Antibody variants against 2-phospho-L-lactate guanylyltransferase

A surface made largely of beta strands poses a mixed chemical problem. Its exposed aromatic and aliphatic side chains offer nonpolar contact, but they lie among backbone groups and acidic residues that are costly to strip of water without a polar partner. Here an antibody Fv faces such a site on 2-phospho-L-lactate guanylyltransferase. All structures and binding outcomes are computed predictions, and none comes from an assay.

Target sequence: MQATSYTYDPETRSGQVLLDDGTPVPFDGAAFDAGGLRLLRPGQRVRIETEGEGEGRRITLITLQTF

Starting design: VH: QVQLVQSGAEVKKPGASVKVSCKASGYLSDLTHIHWVRQAPGQGLEWMGRIFPLKGIAKYAPRLQDRVTMTRDTSTSTVYMELSSLRSEDTAVYYCARLDLGFGSTDDVWGQGTTVTVSS VL: DVVMTQSPLSLPVTLGQPASISCKSSQSVEYSGYFTYLNWFQQRPGQSPRRLIYKVSKRASGVPDRFSGSGSGTDFTLKISRVEAEDVGVYYCMQDRYVPLTFGQGTRLEIK

Numbering runs sequentially along each chain and follows no antibody scheme. Binder residues carry a VH or VL label, and unlabelled residues belong to the target. Each variant is made from the incumbent, the best design so far, and compared with it.

The first variant pairs VH Phe103Gln in CDR-H3 with VL Arg97Trp in CDR-L3. The phenylalanine lies against Thr7, Tyr8, Arg41 and Pro42, while the arginine only grazes Glu55. When both are introduced, the predicted complex is far weaker. No reliable pose emerges. Losing a broad aromatic contact is a plausible cause, though the bulky new tryptophan may share the blame.

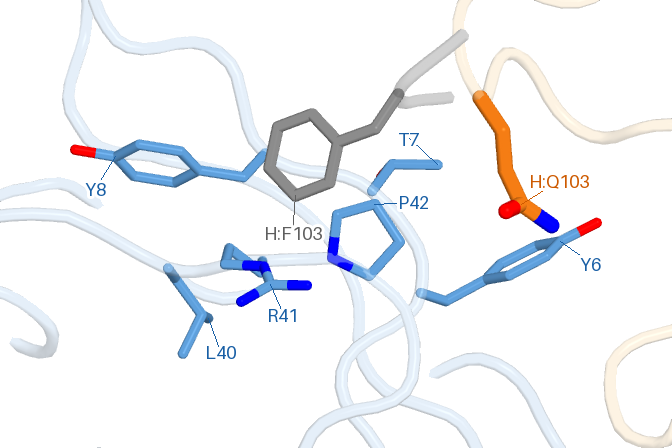
VH Phe103Gln near Tyr6, Thr7, Tyr8, Arg41 and Pro42, with the old side chain gray, the new one orange and target residues blue. Dashes in these pictures mark polar contacts in a single prediction; some don't hold up in repeat predictions, and the text doesn't count them.

VH Phe52Tyr in CDR-H2 comes with VL Tyr37Trp in CDR-L1. The old VH ring covers Leu18, Asp21 and Gly22, and the VL ring meets Pro26. With these substitutions, the binder is predicted to grip about the same, and the incumbent stays. VH Tyr52 keeps those partners and VL Trp37 adds Gln16, but VH Leu31 leaves Tyr6 and VH His33 leaves Leu18. Gains and losses may cancel.

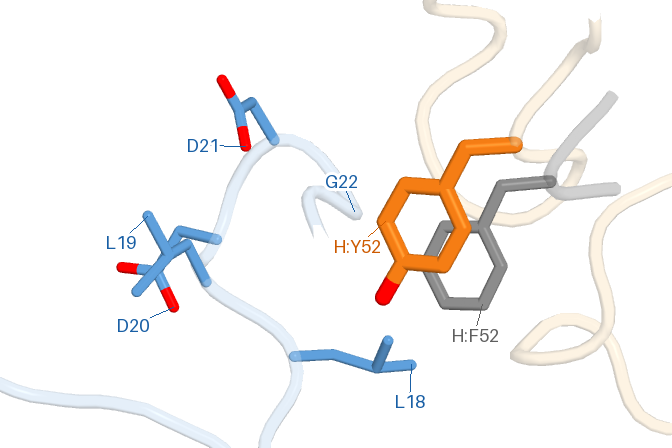
VH Phe52Tyr beside the target stretch from Leu18 to Gly22.

VH Phe52Gln replaces the same ring, together with VL Tyr31Ala in CDR-L1, where the tyrosine hydrogen-bonds to the Pro26 backbone and rests on Pro26, Phe27 and Arg58. Judged against the incumbent, this variant's modelled hold is looser. It cannot be placed with confidence, perhaps because aromatic contacts vanish from both chains at once.

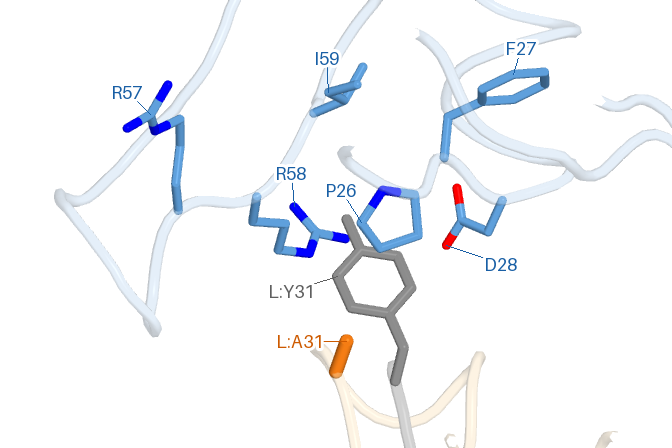
VL Tyr31Ala with target Pro26, Phe27, Asp28 and Arg58.

VL Phe35Asn and VL Tyr98His alter a CDR-L1 ring touching Ser14 and Gly15 and a CDR-L3 ring touching Glu55. When they are introduced, computed binding is essentially unchanged, and neither is kept. The pose shifts: VL Asn35 has no lasting partner, while VL His98 hydrogen-bonds to Glu55 and VL Tyr34 reaches Pro26, possibly in compensation.

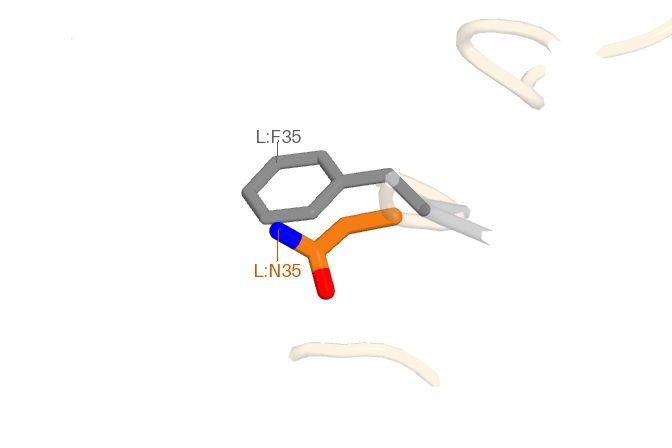
VL Phe35Asn, with the old binder laid onto the new pose and no target residue close enough to draw.

VL Thr36Ile changes a CDR-L1 residue with no persistent target contact. With it, the expected grip is about the same, so the starting design remains the incumbent. The isoleucine also stays clear of the target, which probably explains the indifference, although VL Tyr31 picks up Asp28.

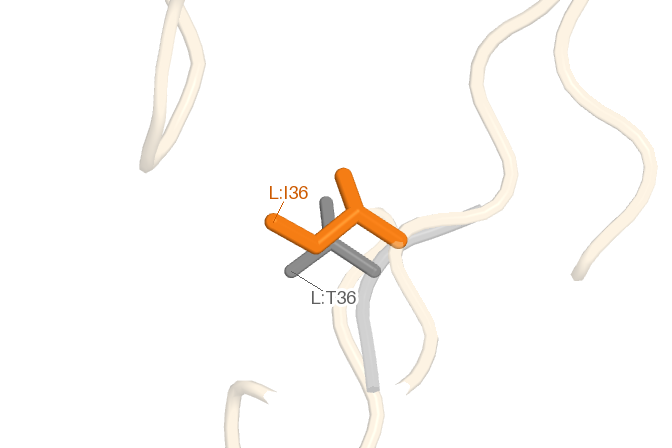
VL Thr36Ile, with no target residue within drawing range.

VH His33Pro replaces a CDR-H1 histidine that leans on Leu18 and hydrogen-bonds to the Gly22 backbone. Against the incumbent, the predicted hold is far looser. No dependable pose is found. Proline cannot donate a hydrogen bond and restricts the backbone, so it may both remove an anchor and distort the loop.

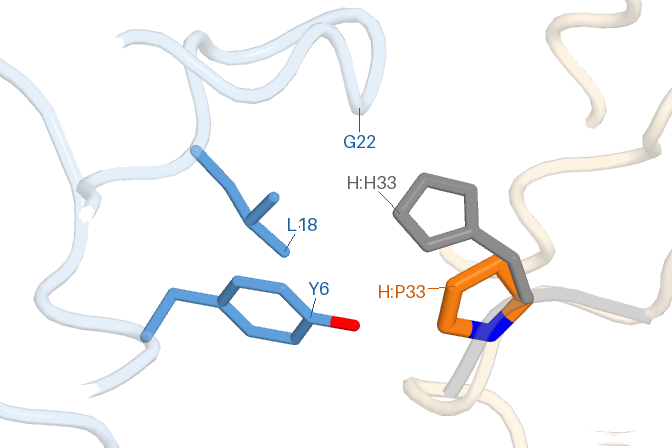
VH His33Pro laid onto the earlier design's pose, with target Tyr6, Leu18 and Gly22.

VH Leu31Trp in CDR-H1 accompanies VH Phe52Ser. The leucine contacts Tyr6, Leu18 and Pro42, and the phenylalanine spans Leu18, Asp21 and Gly22. When the pair is introduced, the modelled complex is weaker. Its geometry is uncertain. Crowding by tryptophan or the gap left by serine could each spoil the fit around Leu18.

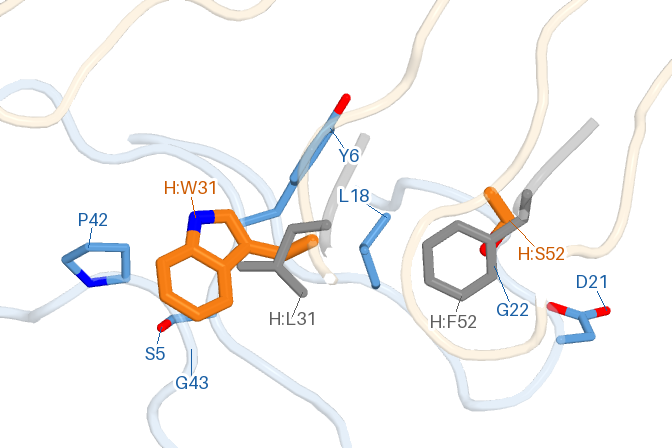
VH Leu31Trp and VH Phe52Ser among target Tyr6, Leu18, Asp21, Gly22 and Pro42.

VL Tyr31Phe removes the hydroxyl bonded to the Pro26 backbone, and VL Tyr98Arg replaces the ring against Glu55. With both, the binder is predicted to grip better and becomes the incumbent. VL Phe31 lies along Pro26, Phe27 and Asp28, while VL Arg98 has no stable contact. VH Phe103 gains a backbone-to-backbone hydrogen bond with Tyr6, and VL Tyr34 reaches Gly29. The hydroxyl appears dispensable, but neither substitution can be credited alone.

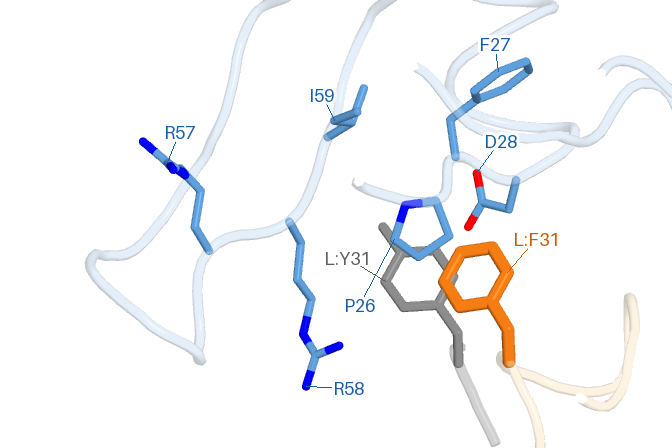
VL Tyr31Phe beside target Pro26, Phe27, Asp28 and Arg58.

VL Phe31His changes that ring on Pro26, Phe27 and Asp28, while VL Tyr37Asn shortens a residue now just brushing Gln16 and Pro26. Judged against the new incumbent, the computed hold is looser. In a shifted pose, VL His31 retains only Pro26 and VL Asn37 has no steady partner. The smaller, more polar side chains probably cover this patch less well.

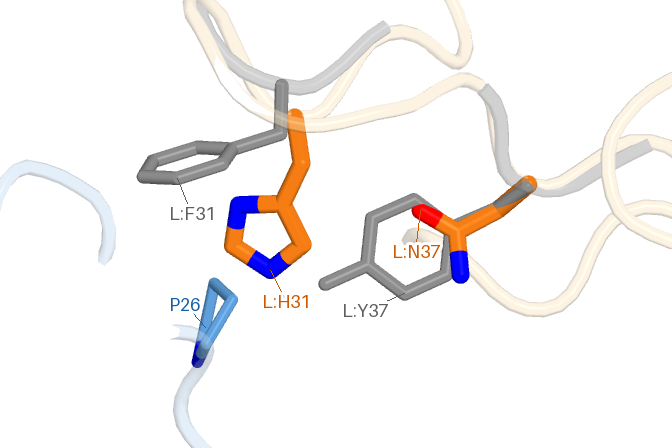
VL Phe31His and VL Tyr37Asn near target Pro26, with the old binder laid onto the new pose.

VL Phe31Leu alone exchanges the same ring for a branched aliphatic group. When it is introduced, the predicted complex is weaker. Leucine keeps Pro26 but misses Phe27 and Asp28, and VL Tyr34 loses Ser14 and Gly29. New contacts elsewhere apparently fail to compensate, suggesting that this position needs the ring's shape as well as its nonpolar character.

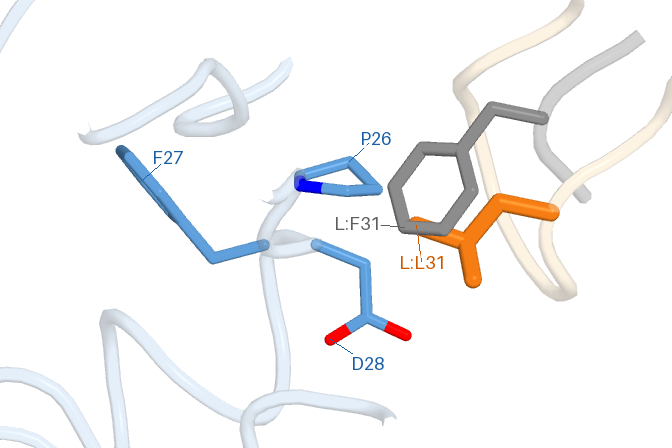
VL Phe31Leu with target Pro26, Phe27 and Asp28.

VH Phe52Leu replaces the ring over Leu18, Asp21 and Gly22, and VH Gly102Asn adds a side chain where CDR-H3 skims Tyr6 and Thr7. With these, the modelled grip is about the same, and neither is carried forward. VH Leu52 retains only Gly22, while VH Asn102 contacts Tyr6 and hydrogen-bonds to its backbone. Leucine may be adequate here, or the asparagine may mask its cost.

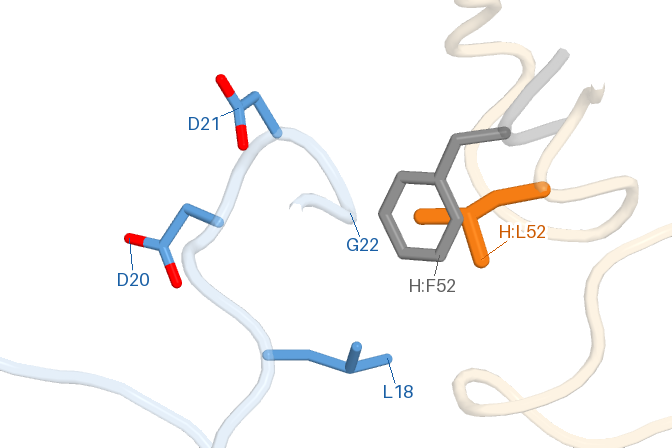
VH Phe52Leu with target Leu18, Asp20, Asp21 and Gly22.

VH Leu101Val in CDR-H3 is combined with VL Tyr37Asn. Both old residues make only glancing contact, the leucine with Tyr6 and Thr7 and the tyrosine with Gln16 and Pro26. Relative to the incumbent, the expected hold is looser. VH Val101 just reaches Thr7, VL Asn37 disengages, and the backbone bond between VH Phe103 and Tyr6 disappears. Either original residue may help support its loop.

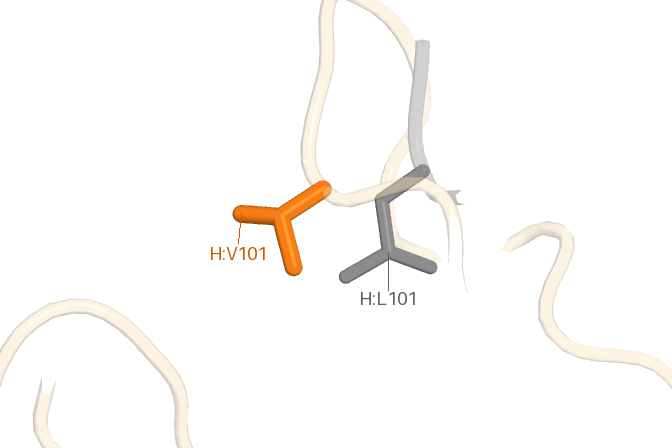
VH Leu101Val, with no target residue near enough to show.

VH Phe52Asn, by itself, puts a small amide in place of the ring on Leu18, Asp21 and Gly22. When it is introduced, the computed complex is far weaker. No trustworthy pose results. The likely need is for nonpolar bulk, which also fits the paired variants: those with tyrosine or leucine hold level, and those with glutamine or serine fall behind.

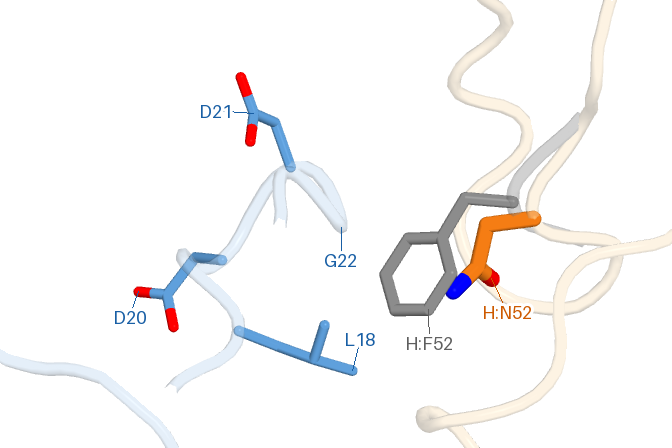
VH Phe52Asn laid onto the earlier design's pose, with target Leu18, Asp20, Asp21 and Gly22.

VL Phe31Ile returns to the ring along Pro26, Phe27 and Asp28. With isoleucine, the binder is predicted to grip worse. Only Pro26 remains in contact, and VL Tyr34 loses Gly29. As with leucine, a branched side chain seems unable to span the stretch that a flat phenyl ring covers.

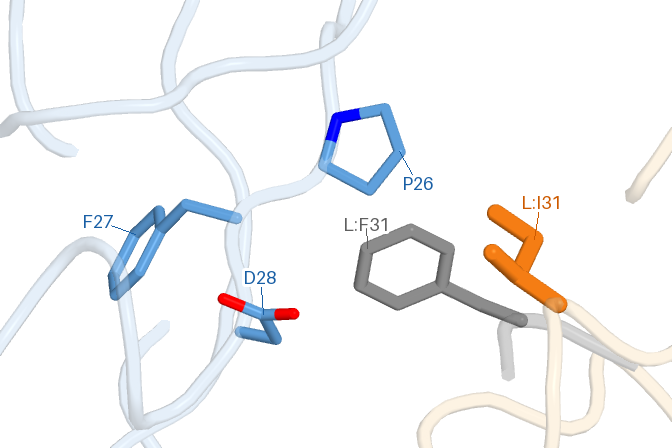
VL Phe31Ile beside target Pro26, Phe27 and Asp28.

VH Asp100Gly deletes a CDR-H3 side chain that sits against Tyr6 and hydrogen-bonds to it. Judged against the incumbent, the modelled hold is looser. Glycine scarcely reaches Tyr6, the pose moves, VH Phe103 loses its backbone bond, and VL Phe31 leaves Phe27. Lost packing and added flexibility could both unsettle the loop.

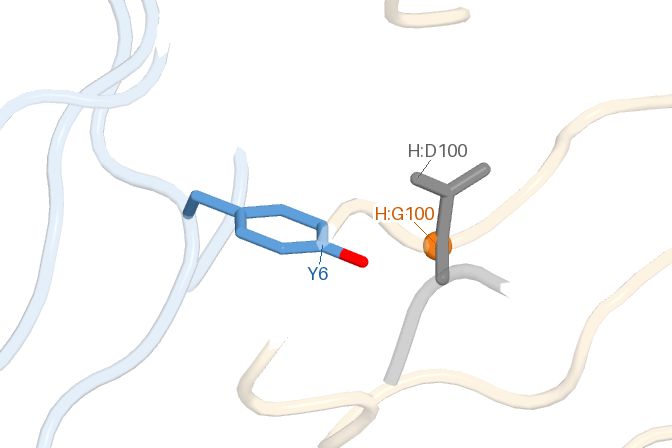
VH Asp100Gly with target Tyr6.

VH Pro53Leu changes a CDR-H2 residue with no sustained target contact. When it is introduced, the predicted complex is tighter, and this variant becomes the incumbent. Leucine has no steady partner either, and the only new contact is between VL Phe35 and Gln16. The contacts do not readily explain the gain, though removing proline might relax the loop beside VH Phe52.

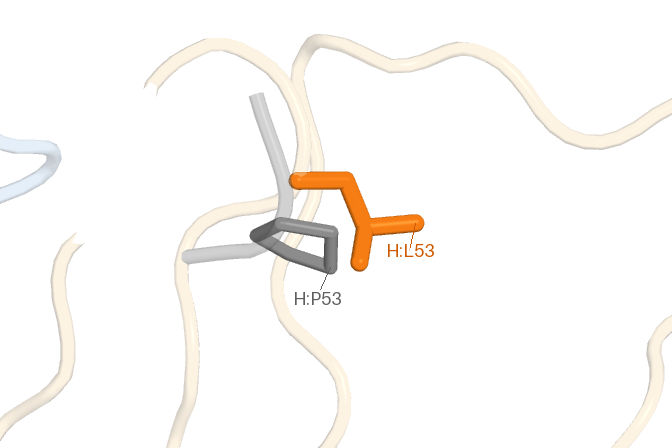
VH Pro53Leu, with no target residue close enough to draw.

VH Asp100Glu lengthens the acid bonded to Tyr6 by one methylene. With it, the binder is expected to grip better, and the substitution is kept. Glutamate rests on Thr7 and gives up the Tyr6 bond, as does the VH Phe103 backbone, while VH Leu31 gains Thr4, Leu18 and Pro42. Alongside the glycine result, this suggests that side-chain packing matters more here than those particular hydrogen bonds.

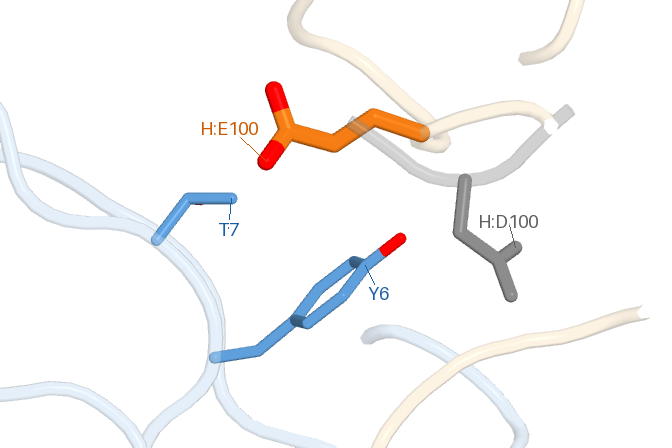
VH Asp100Glu with target Tyr6 and Thr7.

VL Gly33Ser and VL Tyr34Thr change neighbours in CDR-L1. The glycine has no regular partner, whereas the tyrosine touches Thr12, Ser14 and Asp28 and hydrogen-bonds to the Gly29 backbone. Against the incumbent, the computed hold is firmer, and both are retained. VL Ser33 stays off the target and VL Thr34 keeps only Thr12. These contacts do not explain the improvement, and the two effects cannot be separated.

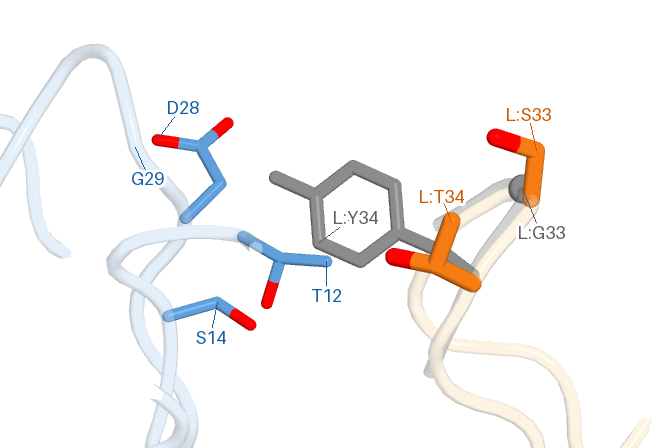
VL Tyr34Thr and VL Gly33Ser with target Thr12, Ser14, Asp28 and Gly29.

This variant is the best of the series, with predicted binding far better than that of the start. It carries VH Pro53Leu, VH Asp100Glu, VL Tyr31Phe, VL Gly33Ser, VL Tyr34Thr and VL Tyr98Arg.

Final design: VH: QVQLVQSGAEVKKPGASVKVSCKASGYLSDLTHIHWVRQAPGQGLEWMGRIFLLKGIAKYAPRLQDRVTMTRDTSTSTVYMELSSLRSEDTAVYYCARLELGFGSTDDVWGQGTTVTVSS VL: DVVMTQSPLSLPVTLGQPASISCKSSQSVEFSSTFTYLNWFQQRPGQSPRRLIYKVSKRASGVPDRFSGSGSGTDFTLKISRVEAEDVGVYYCMQDRRVPLTFGQGTRLEIK

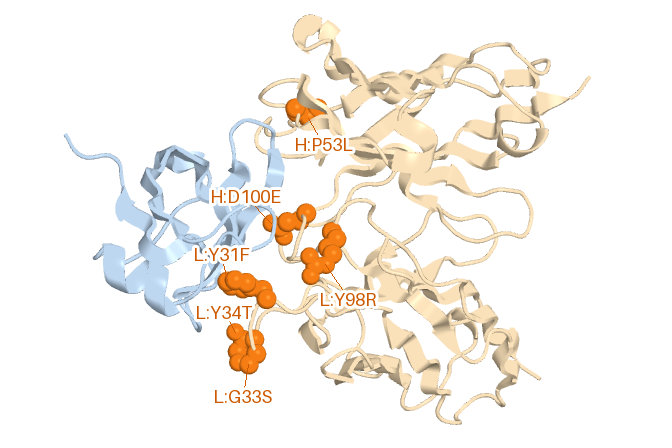
The whole final complex, with the target pale blue, the binder pale orange and side chains that differ from the start as orange spheres.

The final interface is modelled with confidence. VH Phe103 lies across Thr7, Tyr8, Asp9 and Gly15, and the VH Leu101 backbone hydrogen-bonds to Tyr6 and Gln16, with VL Tyr37 also bonding to Gln16. Salt bridges join VH Lys59 to Asp21, VL Lys55 to Asp9 and VL Arg98 to Glu55, although no variant isolates their value.

For this target, the predictions favor nonpolar bulk, most reliably an aromatic ring, at VH 52 over Leu18 and Gly22, histidine at VH 33 beside it, and a phenyl ring at VL 31 along Pro26 to Asp28. They prefer glutamate at VH 100 and leucine at VH 53. Paired substitutions give more tentative support to aromatic residues at VH 103 and VL 37, and to serine and threonine together at VL 33 and VL 34, while basic side chains plausibly suit the target's acids. The predictions argue against proline at VH 33, glycine at VH 100, small or amide-bearing polar residues at VH 52, and branched aliphatic replacements for the ring at VL 31.